Nanobody substitutions against arsenate reductase

The target is arsenate reductase from Pseudomonadota.

Target sequence: MDKMLTIYGIKNCNTMKKAMVWLDQHNVAYDFHDYKKLNISEETLREWAGQVDWTVLLNKAGTTFRRLPQEDKEELTQEKAISLMEQHPSLIKRPVVAQGGKILSIGFKEEEYKKLF

Starting nanobody, numbered sequentially rather than by an antibody scheme: EVQLVESGGGLVQPGGSLRLSCAASGFPLENRAMSWVRQAPGKGLEWIGRIFNLGITNYNPSLESLVTISRDNSKNTLYLQMNSLRAEDTATYYCARQAAYYGRLDYPYGMDVWGQGTTVTVSS

The predicted pose of the binder on its target:
């Protein structure tokens, strides 16, 4: 059974750089999954939403979310959010750290990483 | 289809320099930590150093002054520059990809893909 440690996100992002620098400096080997190069399936997003509330996965802070049509921003459901995140990877929180499909962390907090790794 | 292919080995005189290459296919090198490892005839594996996803390197302290690891992401190729070579540097040199199965590595080992190796002979 493959229990690969994967960090998901977008390469050109300050938070991603902080997380990856921390992991590299602390001798943690991982696979980087670039949402923009490799995309992410609705199946994977649905599996994640089974582990955490989908509202935790959705990045509302950036311009991508603000530029969505108002009807897309209203009355969000899990399936609507998953579809939006699959179409617009910038809407997915980053980093997501998972191992063997299990989410270990969302976002970067150094103290949380110290406990995990 | 993940493969690592080393090249650049050969015969070199003592005091000489050599740059080894490791061409990777099936994955972007920058997505994984990579190591160089060598094995002298009749000896065990000796870890040379590692380059991490963002380019931070660390080295075996006994070899640090002699080697430099670098990477060209556009060519998906890893390099090992070796200087001031001695007879004891005669070995088969391997590039290897660090496994990502655990959190923090206690030691620099734990490889999931190995190249076939390239042989360096340091002799007059």
């Amino acid at each position: 059974m493959d229990k690969m440690l994967t960090i998901y996100g977008i390469k050109n992002c300050n938070t991603m750089k902080k997380a990856m620098v921390w992991l590299d400096q602390h001798n943690v080997a991982y696979d980087f999954h670039d949402y923009k190069k490799l995309n992410i399936s609705e199946e994977t997003l649905r599996e994640w939403a089974g582990q955490v509330d989908w509202t935790v996965l959705l990045n509302k802070a950036g311009t991508t979310f603000r530029r969505l049509p108002q009807e897309d921003k209203e009355e969000l459901t899990q399936e609507k959010a998953i579809s939006l995140m699959e179409q617009h990877p910038s809407l997915i929180k980053r980093p997501v750290v998972a191992q063997g499909g299990k989410i270990l962390s969302i976002g970067f907090k150094e103290e949380e990483y110290k406990k995990l790794f | 289809e993940v493969q690592l292919v080393e090249s650049g080995g050969g015969l070199v005189q003592p005091g000489g320099s050599l740059r080894l290459s490791c061409a990777a296919s099936g994955f972007p090198l920058e997505n994984r930590a990579m190591s160089w490892v060598r094995q002298a005839p009749g000896k065990g594996l000796e870890w040379i150093g590692r380059i991490f996803n963002l380019g931070i390197t660390n080295y075996n302290p006994s070899l640090e002054s002699l080697v430099t690891i670098s990477r060209d992401n556009s060519k998906n190729t890893l390099y090992l520059q070796m200087n001031s070579l001695r007879a004891e540097d005669t070995a088969t040199y391997y590039c290897a990809r660090q496994a990502a199965y655990y959190g923090r590595l206690d030691y620099p080992y734990g490889m999931d893909v190995w190249g076939q190796g390239t042989t360096v002979t340091v002799s007059s």

All structures and binding outcomes here are computed predictions, not measurements.

Variant 1. The substitution is L to M at position 54, in the binder's CDR2. L54 rests against target M20 and V21, and its backbone hydrogen-bonds to target D24. The change seems to help predicted binding. M54 keeps these contacts and also packs against target K17 and D24, so the longer, flexible side chain probably covers more of this helix. This variant becomes the template, the best design so far and the base for further substitutions.

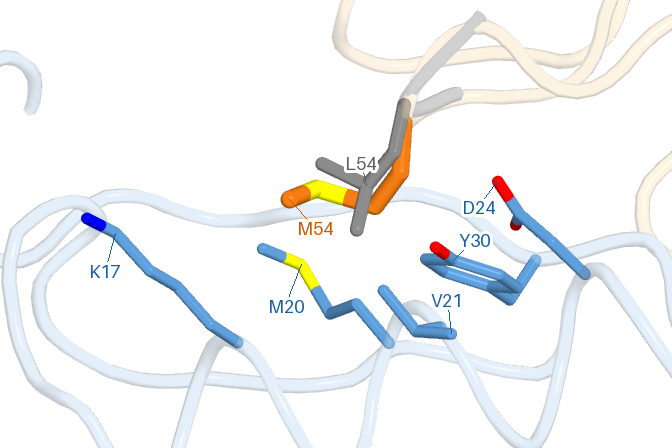
L to M at position 54, with the old side chain gray, the new one orange, and target K17, M20, V21, D24 and Y30 blue. Only one of the repeated predictions is pictured each time, with dashes for its possible hydrogen bonds; the description keeps to bonds found in a majority of the models.

Variant 2. The substitutions are F to Y at position 52 in CDR2 and, in CDR3, A to L at 100, L to I at 105 and D to L at 112. F52 touches target D24 and N27, and L105 touches target N27 and A29. A100 lies against target M4 and Y30 and forms a backbone hydrogen bond with target L5, while D112 has no stable partner. Together the changes severely impair predicted binding. No reliable complex emerges. Crowding at position 100 is one possible cause, but it is not isolated.

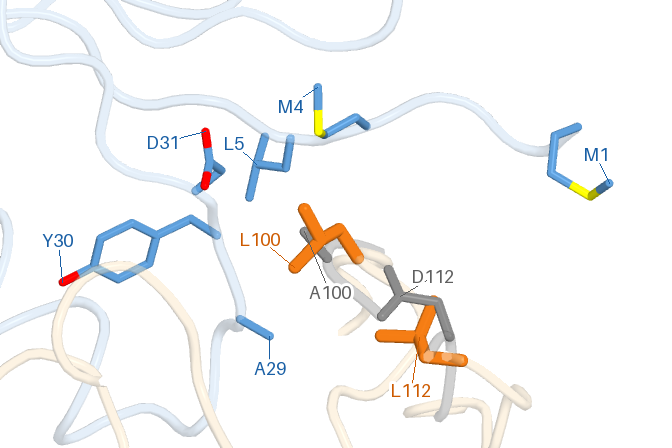
A to L at position 100 and D to L at 112, with target M4, L5, Y30 and D31.

Variant 3. R to L at position 104 replaces a CDR3 arginine that only grazes target H26, N27 and F117. The prediction places it level with the template, which stays. The leucine finds no lasting contact. Binder Y102 gains a hydrogen bond to the backbone of target F117 but leaves target Q99, and binder L105 leaves target A29. The arginine appears to contribute little.

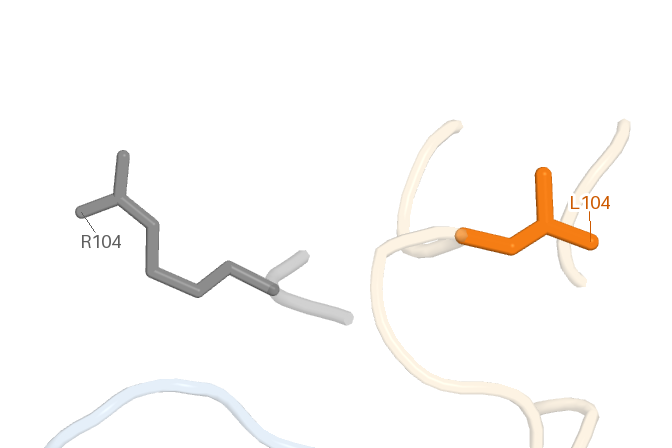
R to L at position 104, with the old binder laid onto the new pose.

Variant 4. A to R at position 100 is paired with R to H at 104. A100 sits against target M4, L5 and Y30, whereas R104 is peripheral. The pair seems to hurt predicted binding badly, and the binder cannot be placed with confidence. Since position 104 tolerates leucine, suspicion falls on the long, charged arginine in alanine's small space.

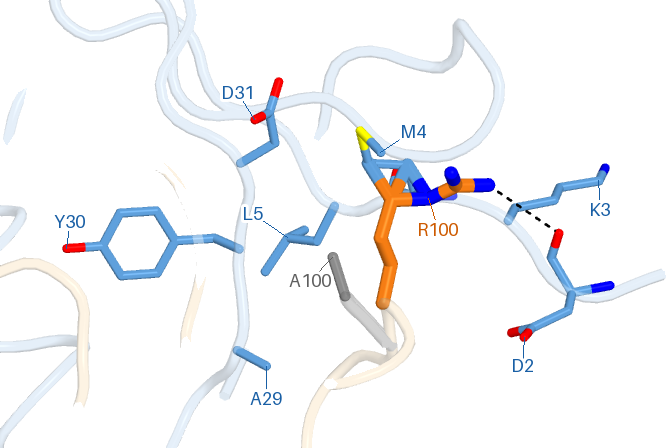
A to R at position 100, with target M4, L5, Y30 and D31.

Variant 5. This combines N to R at position 31, G to Y at 55, A to F at 100 and Y to T at 102. In CDR1, N31 hydrogen-bonds to the backbone of target F32. G55 brushes target D24, A100 pairs with target L5, and Y102 packs against target Q99, L104, L116 and F117, also bonding to the L116 backbone. The combination sharply weakens modelled binding. With no dependable structure, added bulk cannot be separated from lost contacts as the cause.

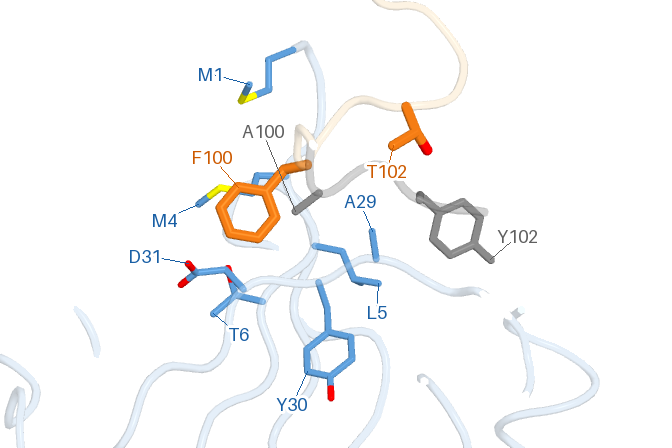
A to F at position 100 and Y to T at 102, laid onto the template's pose beside target M4, L5 and Y30.

Variant 6. The substitutions are N to P at position 53, M to A at 54, Y to T at 101 and Y to A at 102. N53 touches target Y30 and bonds to its backbone, M54 covers the target helix, Y101 skims the target's N-terminus, and Y102 lies by target F117. The computed result is about level with the template, which is retained. P53 still meets target Y30, A54 loses only target K17, T101 reaches target D2, and A102 has no persistent partner. The backbone of binder G55 gains a hydrogen bond to target D24. Gains may be offsetting losses.

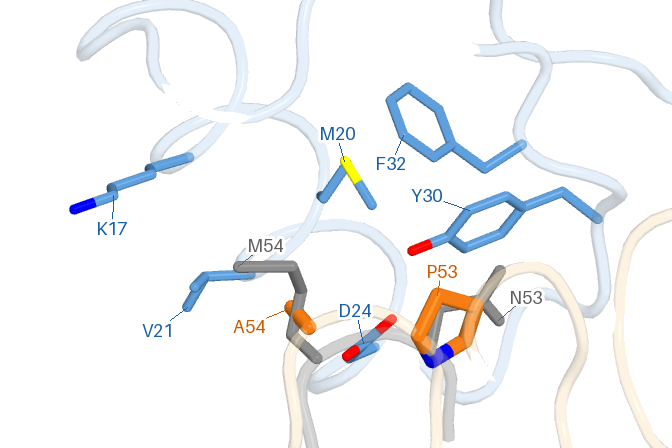
M to A at position 54 and N to P at 53, with target K17, M20, V21, D24 and Y30.

Variant 7. The changes are R to K at position 32, I to V at 56, Y to F at 102 and L to F at 105. R32 forms a salt bridge with target D31, and I56 touches target D24 and Q25. Y102 and L105 bond to the backbones of target L116 and N27, respectively. The set seems very harmful to predicted binding and gives no trustworthy pose. Chemically similar replacements may still disturb salt bridge geometry, hydrogen bonding and fit, though none can be singled out.

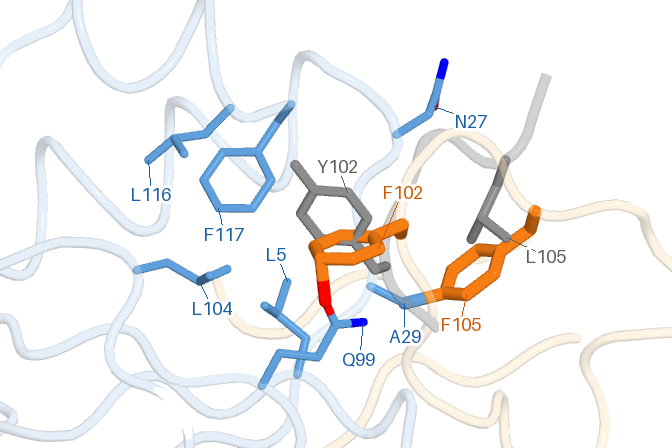
Y to F at position 102 and L to F at 105, with target N27, A29, L116 and F117.

Variant 8. N to P at position 53 comes with Y to I at 102. N53 contacts target Y30, and Y102 contacts target Q99, L104, L116 and F117. The pair is worth a look, because it improves predicted binding. P53 stays against target Y30 without the hydrogen bond, I102 exchanges target L116 for L5, and binder Y101 gains a backbone hydrogen bond with target A29. Proline may stiffen CDR2 while isoleucine suits the largely nonpolar patch, but their contributions are not separable. Both enter the template.

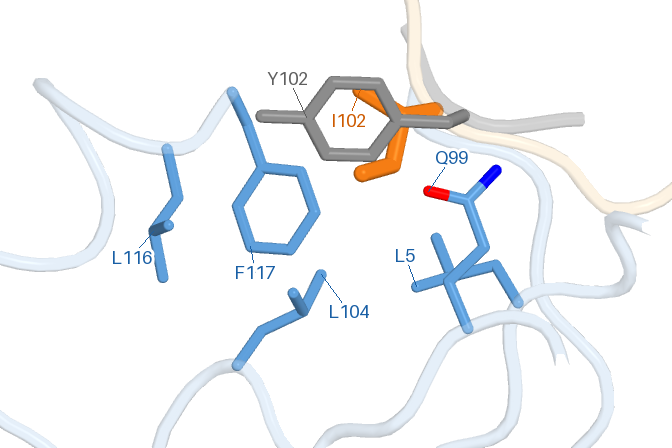
Y to I at position 102, with target L5, Q99, L104, L116 and F117.

Variant 9. This carries R to M at position 32, A to W at 99, I to Y at 102 and R to Y at 104. R32 pairs with target D31, A99 lightly touches target A29, I102 occupies the patch around target L5, and R104 now leans on target H26. The prediction puts the variant far below the template, with no settled binding mode. Removing the charge opposite target D31 and adding a bulky tryptophan are both plausible causes.

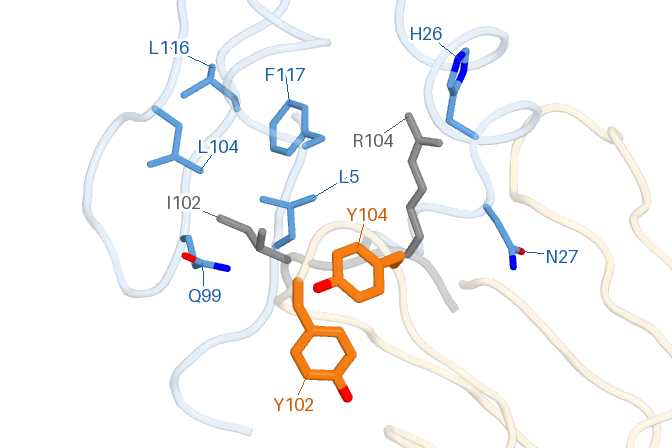
I to Y at position 102 and R to Y at 104, with target L5, H26, Q99 and F117.

Variant 10. A to K at position 100 and Y to R at 101 alter neighbours whose backbones hydrogen-bond to target L5 and A29, respectively. They seem to hurt predicted binding greatly. The complex is too uncertain to read, but two long cationic side chains may prevent this close backbone approach.

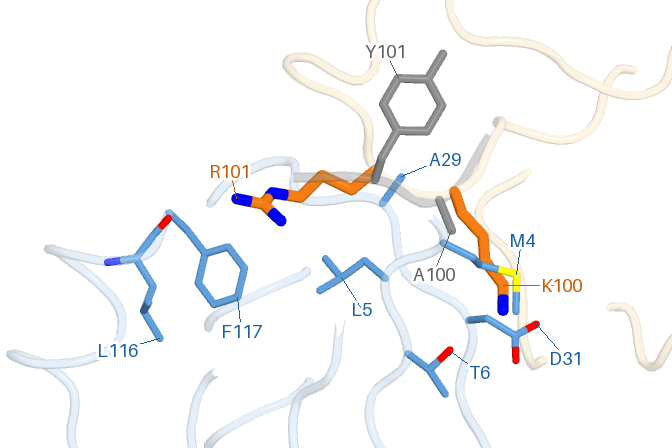
A to K at position 100 and Y to R at 101, laid onto the template's pose beside target M4, L5 and A29.

Variant 11. N to K at position 58 lengthens a CDR2 residue that scarcely reaches target N27. It leaves predicted binding essentially unmoved and is not kept. K58 packs against target Q25 and N27 and hydrogen-bonds to both. Meanwhile binder R104 leaves target H26, and binder L105 loses its backbone bond to target N27. The gain in CDR2 is perhaps cancelled in CDR3.

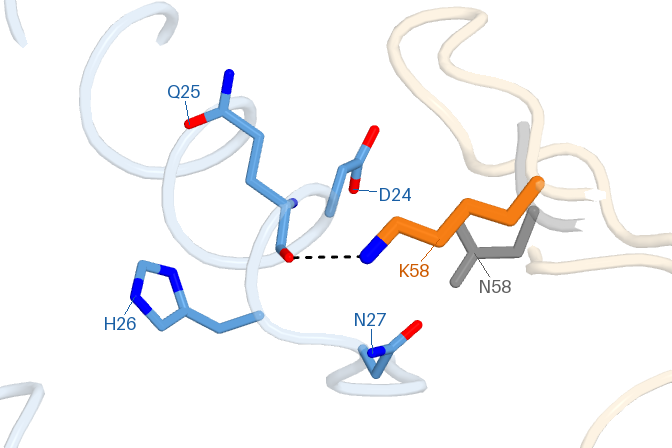
N to K at position 58, with target D24, Q25, H26 and N27.

Variant 12. The substitutions are P to F at position 53 and M to D at 54. P53 rests on target Y30, and M54 spans target K17, M20, V21 and D24. Modelling ranks the pair far beneath the template and yields no credible pose. Aspartate would put a negative charge beside target D24 and a nonpolar surface, a likely penalty, although the phenylalanine may also clash.

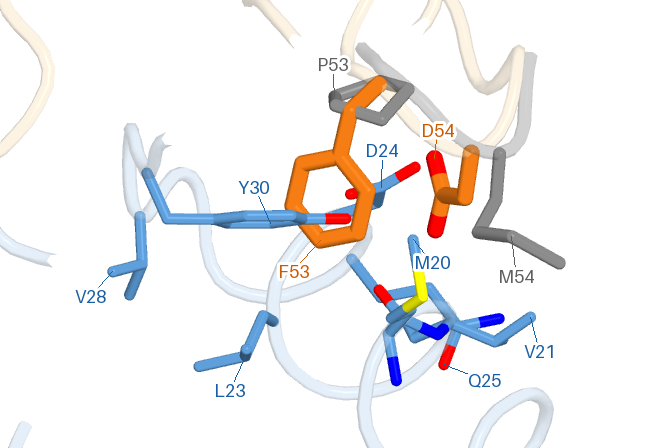
M to D at position 54 and P to F at 53, laid onto the template's pose beside target M20, V21, D24 and Y30.

Variant 13. This combines P to G at position 53, A to I at 100, Y to Q at 101 and I to Y at 102. P53 and A100 touch target Y30, Y101 bonds to target A29, and both A100 and I102 meet target L5. Predicted binding seems to suffer heavily, and no contacts can be assigned reliably. A larger residue at 100 is again suspect, and glycine may loosen CDR2.

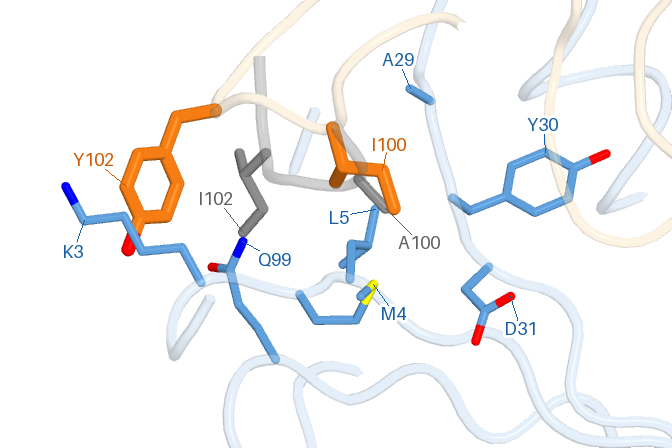
A to I at position 100 and I to Y at 102, with target M4, L5, Y30 and Q99.

Variant 14. The changes are A to M at position 33, F to A at 52, N to K at 58 and I to A at 102. In CDR1, A33 grazes target A29 and Y30. F52 packs against target D24 and N27, N58 brushes target N27, and I102 contacts target L5, Q99, L104 and F117. The set merits a look, because it strengthens predicted binding, and all four join the template. M33 packs against target N27 and A29, A52 retains target D24, and K58 bonds to the target Q25 backbone, while A102 makes only faint contact. Binder R50 gains hydrogen bonds to target D24 and N27, and binder Q98 reaches target A29. Binder R104 leaves target H26, and binder L105 loses its backbone bond to target N27. Removing the phenyl ring may make room for M33 and R50. K58 alone is neutral in variant 11, but no single substitution can take the credit.

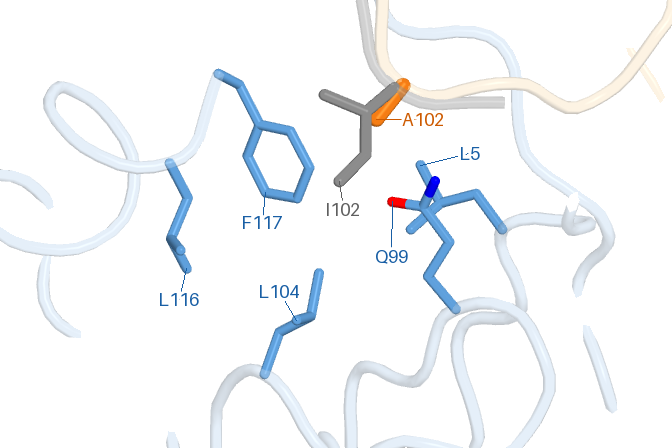
I to A at position 102, with target L5, Q99, L104, L116 and F117.

Variant 15. A to Y at position 52 accompanies A to F at 100. A52 touches target D24, and A100 nestles against target M4, Y30 and D31 while bonding to target L5. The prediction falls far below the template. Y52 adds a hydrogen bond to target N27, but F100 touches only target D2. Binder R32 gains contact with target M4 and loses its salt bridge, and binder R50 loses both hydrogen bonds. The rings probably displace neighbouring polar contacts, with each one's share unresolved.

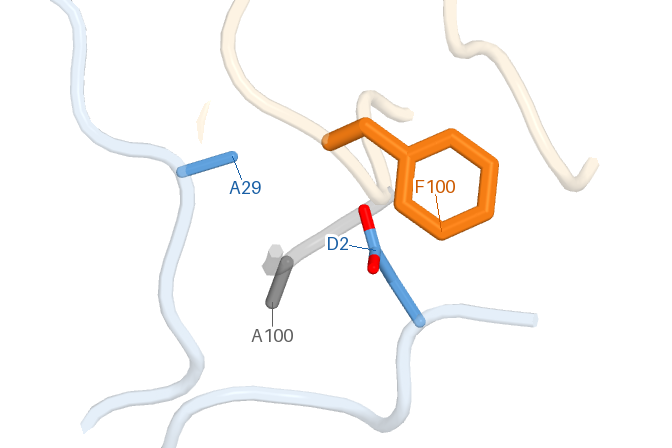
A to F at position 100, with the old binder laid onto the new pose beside target D2 and A29.

Variant 16. Y to S at position 101 removes a ring that now only skims target M1, D2, K3, L5 and A29. This seems not to matter for predicted binding, so the template stands. S101 forms a backbone hydrogen bond with target A29, which needs no particular side chain. The ring appears dispensable.

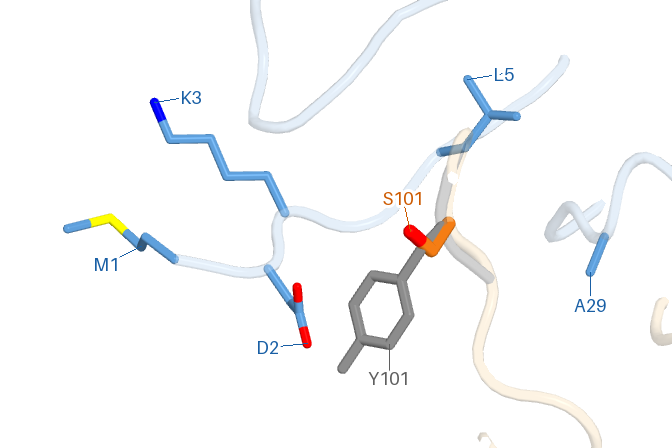
Y to S at position 101, with target M1, D2, K3, L5 and A29.

The best design is variant 14, predicted to bind far better than the start and modelled with a confident interface. It differs from the start by M33, A52, P53, M54, K58 and A102.

Final sequence: EVQLVESGGGLVQPGGSLRLSCAASGFPLENRMMSWVRQAPGKGLEWIGRIAPMGITKYNPSLESLVTISRDNSKNTLYLQMNSLRAEDTATYYCARQAAYAGRLDYPYGMDVWGQGTTVTVSS

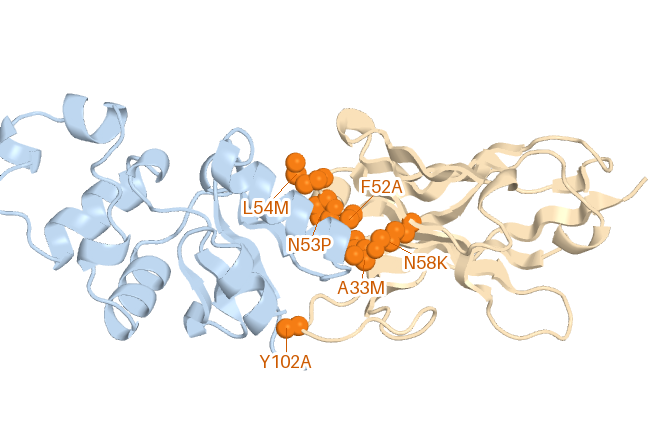
The final complex, with the target pale blue, the binder pale orange and side chains that differ from the start as orange spheres.

The predictions favor a binder that follows the target from the helix at K17 through the strand at F32. In CDR1 they retain an acidic E30 opposite target K11 and K37, N31 bonded to the target F32 backbone, and R32 paired with target D31. In CDR2 they favor a flexible, nonpolar M54 on the helix, flanked by P53 on target Y30 and I56 on target V21, D24 and Q25. A small A52 is favored as part of a group, with M33, R50 and K58 surrounding target N27.

In CDR3 the predictions favor alanine at position 100, with its backbone paired to target L5. Every variant with a larger residue there fares far worse, although each also carries other substitutions. Binder positions 101, 102 and 104 are more permissive. The predictions argue against bulk at 100 and, more tentatively, against an acid at 54 or replacing R32. Added contacts may bring no predicted gain when they displace existing ones.